The target is the ESAT-6-like protein EsxB, from Actinomycetes.

Target sequence: MSDPNTITYQAGAIEHATGTLASASASLEQCKADLTNVNALLASHMGGQYHAAYQEAMLHIEQPLQHLAEVVGMHGQVLNSITADAMALDASLAAG

Starting binder sequence: SEEEEKKDVNDEGPEKEEEIDEKLMKIEKKVKKIIADLSASAELLMEEASSSKGGSKDQKELLEKYKEELKEAF

Predicted starting complex, target first:
């Protein structure tokens, strides 16, 4: 069926979103590595009282960080879907 | 500017706490930047879909779910 509401994303917008996703993914990996380093510092250099005090702070960053990893995956899935539709439309227009 | 070393091993708790706080703050700033960048990307894609009136209902629903999850990330 020809849907009159066919998605017509501009190639530039898709390319920008793809670059944003790549940059976000790299920064996310850096955040994970940095958080792992903080955990190591807590475990290596701090007594039990400091470890307990920082567990709450760590959760306030670790939980959003984990949720963000899932959201980055969703962004990739959405972008893949949009990109596939845009490429199909673009190929159709080029052929017409 | 006073991230100097108080290498008093027996009583380093306060100094290590300050170092860890700084690292956690930098991580939080990076997370907020990632969320801001992804939010801007989502809004651009939504604007393109709305402008064309050609965004499929499924694509717009996916974008809305993505934006809601992004807001809940932090």
């Amino acid at each position: 069926m020809s849907d009159p509401n066919t998605i017509t994303y501009q190639a530039g917008a898709i390319e920008h979103a793809t670059g944003t996703l790549a940059s976000a993914s790299a920064s996310l990996e850096q955040c994970k590595a940095d958080l792992t380093n903080v955990n190591a510092l807590l475990a290596s250099h701090m007594g039990g009282q400091y470890h307990a005090a920082y567990q709450e702070a760590m959760l306030h960053i670790e939980q959003p960080l984990q949720h963000l990893a899932e959201v980055v995956g969703m962004h990739g899935q959405v972008l893949n879907s949009i990109t596939a539709d845009a490429m199909a439309l673009d190929a159709s227009l080029a052929a017409g | 500017s006073e991230e100097e070393e108080k290498k008093d091993v027996n009583d380093e708790g306060p100094e290590k706490e300050e170092e860890i706080d700084e690292k956690l703050m930098k991580i939080e700033k990076k997370v907020k930047k990632i969320i801001a960048d992804l939010s801007a990307s989502a809004e651009l894609l939504m604007e393109e879909a709305s402008s064309s009136k050609g965004g499929s209902k499924d694509q717009k629903e996916l974008l809305e779910k993505y934006k809601e999850e992004l807001k809940e990330a932090f």

Every structure and binding effect described here is computed rather than measured, however believable it looks.

The first trial makes the substitutions K16->F + A73->V in the binder. K16, in its first helix, rests against the target's H45, while A73, in its second, only grazes the target's P64 and H67. Predicted affinity increases, and this design becomes the parent for further changes. F16 reaches target residues L41, L42, H45 and Y50, and V73 settles against P64 and L68. Both add nonpolar surface against nonpolar partners, so either could be responsible.

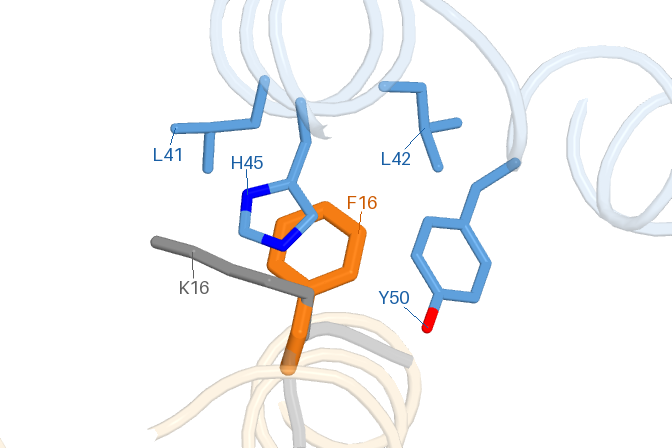
K16->F near L41, L42, H45 and Y50, with the old side chain in gray, the new one in orange and target residues in blue. Dashes in these pictures mark polar contacts in a single prediction; a bond that most other predictions lack is treated as absent in the text.

Next comes F16->W + I34->S. F16 occupies the patch just described, and I34, further along the same helix, touches the target's A24, S27, L28 and L68. The pair comes out far behind in the prediction and is dropped. On the target, W16 keeps only H45, and S34 only A24 and L68. Tryptophan may be too bulky for its site, and serine too small and polar to replace isoleucine.

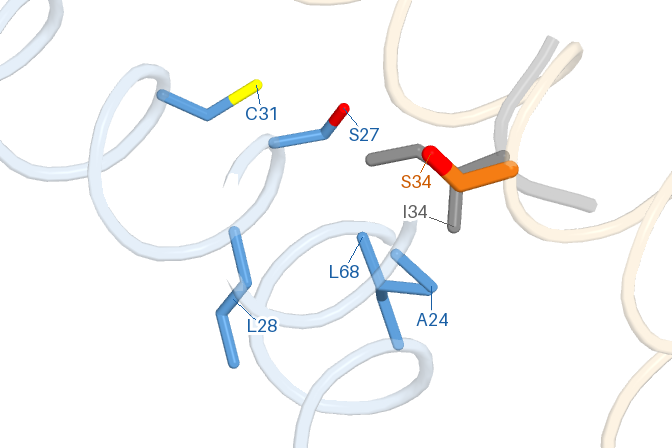
I34->S among the target's A24, S27, L28, C31 and L68.

In E17->A + L44->I, the glutamate lies against the target's Y50 and forms a backbone hydrogen bond with Y54; the leucine brushes the target's H16. The change is predicted to be harmless, but without a gain the parent stays. A17 gives up Y50 yet keeps the hydrogen bond, which probably needs no particular side chain. I44 touches the target's A13 and H16 to no evident benefit.

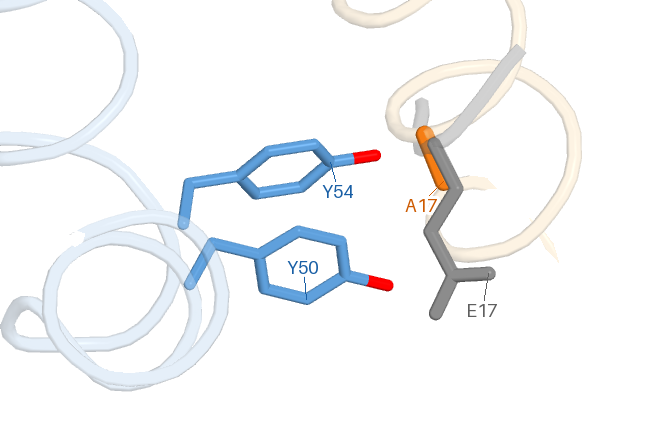
E17->A beside the target's Y50 and Y54.

F16->M + L63->Y + E69->D alters both helices. Besides F16's patch, it involves L63, which meets the target's V78, and E69, which hydrogen-bonds to the target's H67 and touches M74. The modelled interface deteriorates, so the parent is kept. M16 loses the target's L42 and Y50, while Y63 shifts to I82 and D69 to V71. A flexible methionine may cover the patch less well than a ring, though the other substitutions could contribute.

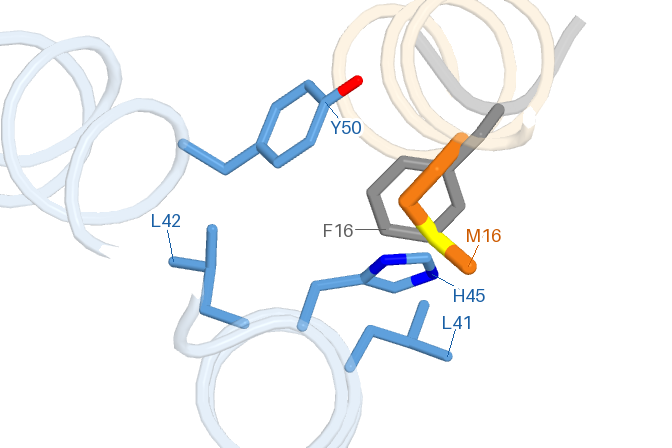
F16->M with the target's L41, L42, H45 and Y50.

E12->Q + F74->M works on opposite ends of the binder, where E12 touches the target's H45 and the terminal F74 lies on H60 and P64. Predicted affinity is about level, and the parent remains. Q12 merely skims the target's Y50, and M74 finds no stable partner. These peripheral contacts seem to count for little.

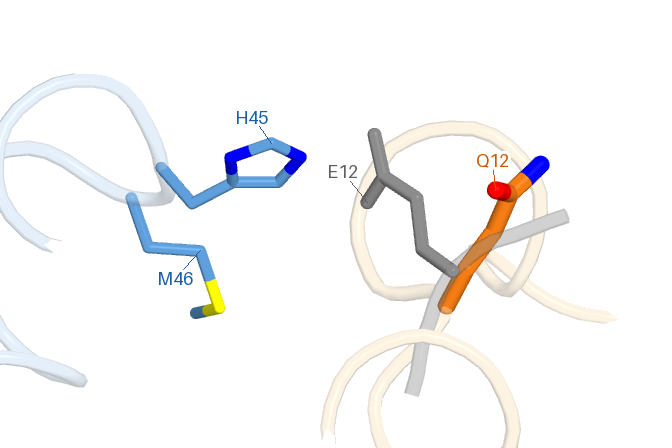
E12->Q near the target's H45 and M46.

In the trial of I27->H + L63->A, the isoleucine starts against the target's C31, D34 and L35, and the leucine against V78. The result is inferior by the score and is set aside. H27 leaves the target's D34 and picks up I61 and L65, while A63 hardly reaches V78. A polar ring among mostly greasy neighbours may be costly, as may the lost leucine packing.

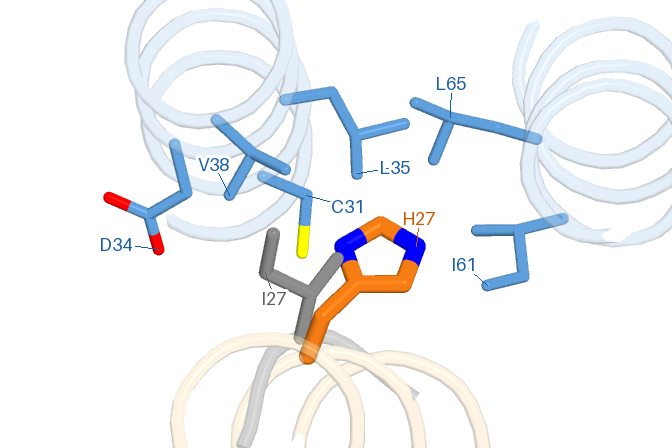
I27->H amid the target's C31, D34, L35, V38, I61 and L65.

The next combination is E2->L + Y66->F + E69->D. E2 has no lasting contact with the target. Y66 touches the target's V71, M74 and H75, hydrogen-bonding to the last, and E69 has its hydrogen bond to H67 and contact with M74. This design comes out ahead in the prediction and takes over as parent.

L2 still has no partner, F66 sits on the target's V71 and H75, and D69 on V71. Both hydrogen bonds go, which suggests that neither is essential, while the binder's L63 gains the target's I82. The contacts don't single out a cause, and E69->D has also appeared in a losing combination.

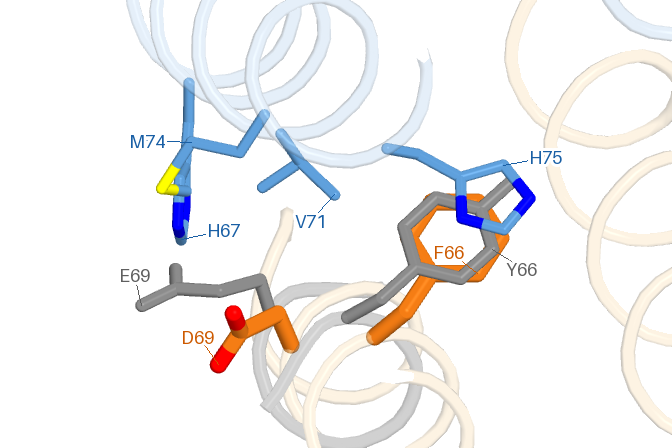
Y66->F + E69->D facing the target's H67, V71, M74 and H75.

D37->E + E48->D + V73->A follows. D37 only grazes the target's T20. E48 lies against the target's Y9, Q10 and A13, with a hydrogen bond to the Q10 backbone, and V73 covers P64 and L68. The set is predicted to be harmful and is not kept. E37 changes little, but D48 loses the hydrogen bond and scarcely reaches the target's Y9 and A13, and A73 trades P64 for H67. Shortening the side chain at 48, 73 or both probably loosens the fit.

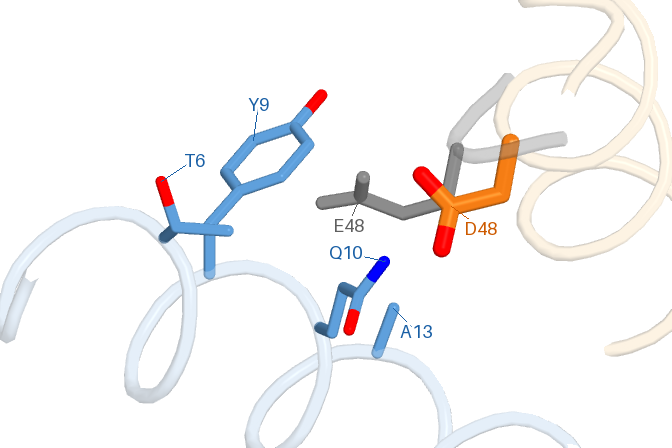
E48->D near the target's T6, Y9, Q10 and A13.

F16->Y + I27->F changes the ring on the target's L41, L42, H45 and Y50, along with the isoleucine on D34 and L35. Predicted affinity decreases sharply, leaving the parent in place. Y16 retains only the target's L41 and H45, and F27 exchanges its partners for I61. The binder's K23 and L24 lose contacts too, hinting that the extra bulk displaces the first helix.

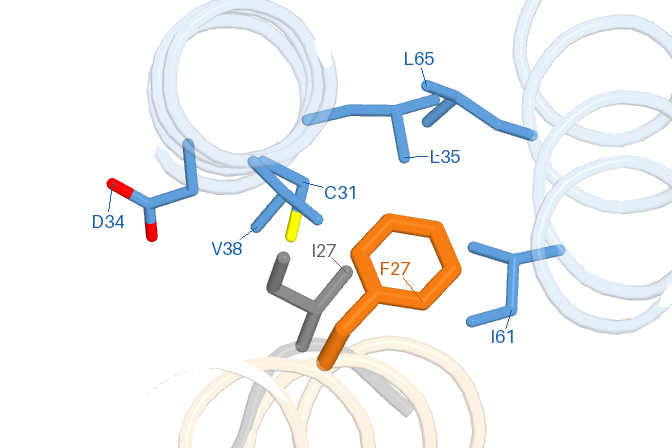
I27->F with the target's C31, D34, L35, V38, I61 and L65.

With E17->R + S51->A, the charge is reversed beside the target's Y50 and Y54, and a serine with no regular target contact is replaced. The modelled interface holds steady, as does the choice of parent. R17 leans on the target's Y54 and preserves the backbone hydrogen bond, while A51 stays free. Position 17 appears indifferent to charge.

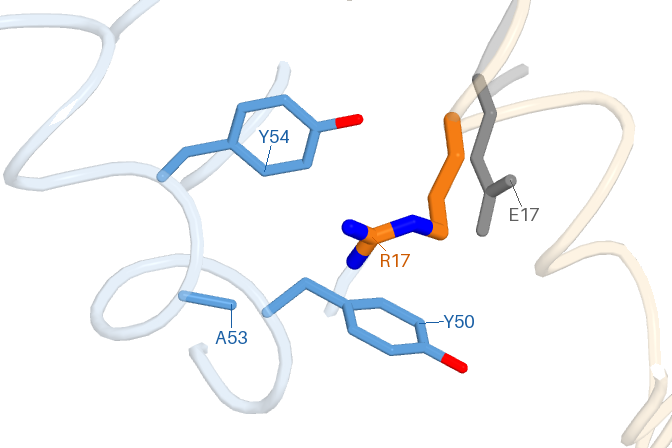
E17->R next to the target's Y50, A53 and Y54.

L38->M + L62->A replaces two leucines, the first on the target's L21 and A24 and the second on V78. The design ties with the parent in the prediction and is not adopted. M38 adds the target's T20 and H75, and A62 still reaches V78. Methionine seems a workable stand-in for leucine here, though a gain and a loss could be cancelling.

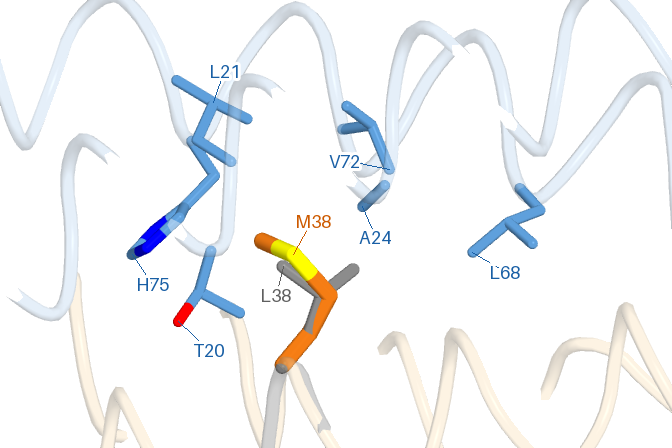
L38->M among the target's T20, L21, A24, L68, V72 and H75.

Another trial combines I20->E + I35->F + V73->L. I20 nestles among the target's V38, L41, L42 and Y54, while I35 and V73 both touch L68, and V73 also P64. The variant is far inferior by the score and is discarded. No reliable bound arrangement emerges, so new contacts cannot be read. Burying a charge at 20 is a plausible cause, as is crowding the target's L68 with two larger residues.

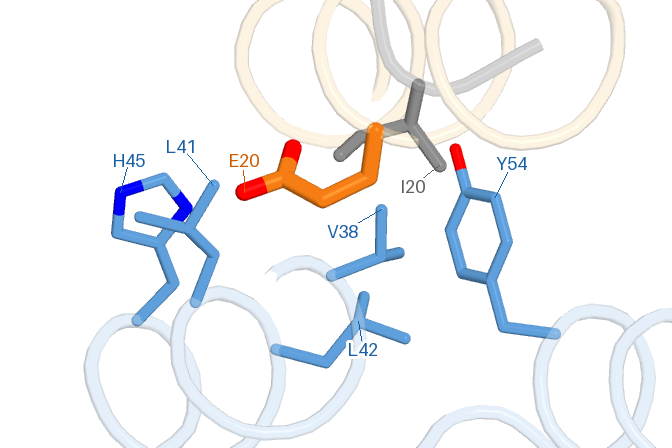
I20->E with the target's V38, L41, L42, H45 and Y54.

In V31->M + S51->K, the valine, in the first helix, touches the target's L65, and the serine has no steady partner. The modelled interface improves, making this the new parent. M31 stretches across the target's P64, L65 and L68, while K51 makes no persistent contact. The likelier explanation is that a long, flexible side chain fills nonpolar space that valine cannot reach, although it is not tested alone.

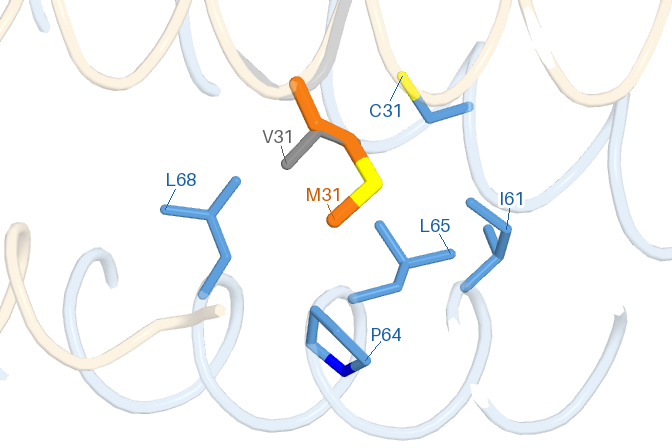
V31->M beside the target's C31, I61, P64, L65 and L68.

E17->A + L38->F revisits the glutamate by the target's Y50 and Y54, and the leucine now on T20, L21 and A24. Predicted affinity decreases, and the parent stands. A17 again keeps its backbone hydrogen bond, while F38 swaps the target's T20 for V72. Since E17->A was tolerated earlier, suspicion falls on F38, whose rigid ring may not fit where leucine and methionine do.

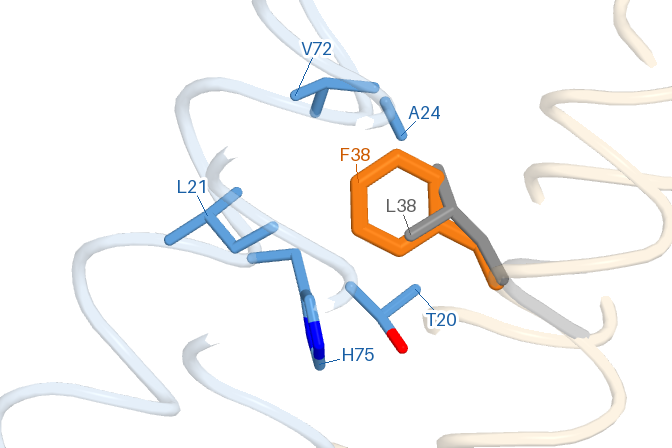
L38->F facing the target's T20, L21, A24, V72 and H75.

For S39->T + S41->A + Q59->K, S39 begins without a stable partner, S41 on the target's T20, and Q59 on I82. The effect is predicted to be neutral, so none is carried forward. T39 remains free, A41 moves to the target's A17 and L21, and K59 keeps I82 while forming a salt bridge with D85. Exposed salt bridges often earn little because water competes for the charges, which may apply here.

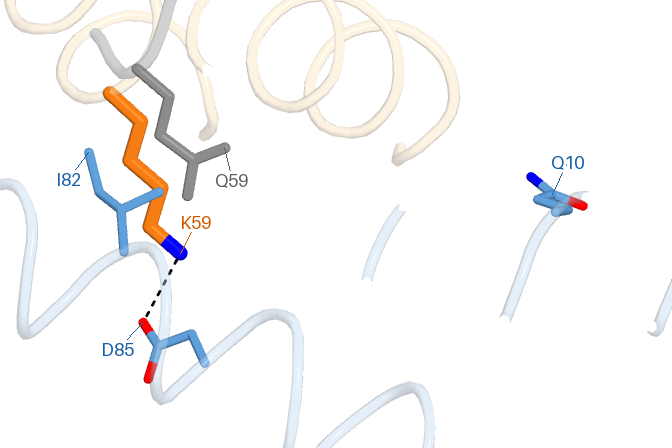
Q59->K near the target's Q10, I82 and D85.

K65->Q + E72->H changes the second helix, where K65 has no consistent target contact and E72 makes a backbone hydrogen bond with the target's H67. Predicted affinity is essentially unchanged, and the parent is retained. Q65 is likewise unengaged and H72 keeps the bond, so neither side chain seems to matter much.

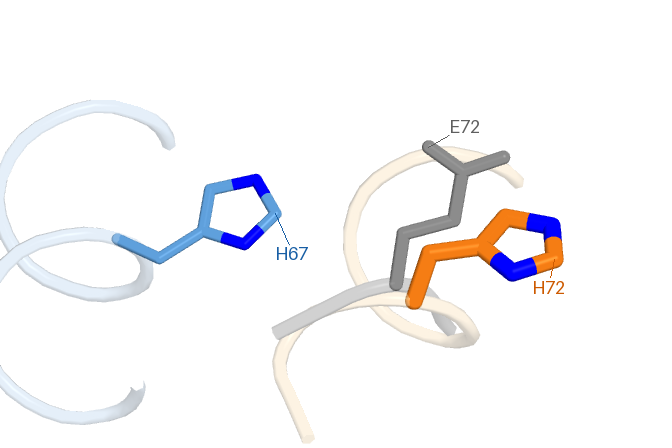
E72->H beside the target's H67.

The best design overall carries E2->L + K16->F + V31->M + S51->K + Y66->F + E69->D + A73->V. It comes out far ahead of the start in the prediction, with a confidently modelled interface.

Final binder sequence: SLEEEKKDVNDEGPEFEEEIDEKLMKIEKKMKKIIADLSASAELLMEEASKSKGGSKDQKELLEKFKEDLKEVF

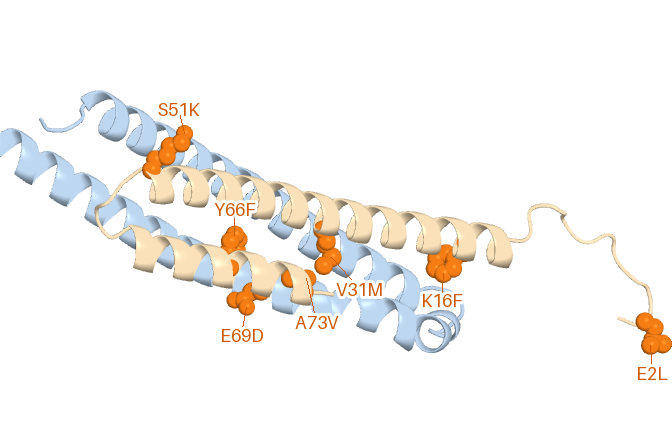
The final complex, with the target in pale blue, the binder in pale orange and side chains that differ from the start as orange spheres.

For this target, the predictions favor a long stripe of well-fitted nonpolar side chains, though no substitution was tested alone. In the binder's first helix, that means phenylalanine at 16 for the target's L41, L42, H45 and Y50, aliphatic residues at 20, 24, 27, 34 and 35, methionine at 31 for the target's P64, L65 and L68, and leucine or methionine at 38. A full-length glutamate at 48 reaches the target's Y9 and A13. In the second helix, the favored design places L63 on the target's I82, F66 on V71 and H75, and V73 on P64 and L68.

Binder positions 17 and 72 hydrogen-bond through the backbone and tolerate other side chains, and an added salt bridge at 59 brings no predicted gain. The predictions argue against tryptophan, tyrosine or methionine at 16, rings at 27 or 38, polar or charged residues at 20 or 34, larger residues at 35 and 73 together, and shortening 48, 63 or 73 to the point of losing their packing.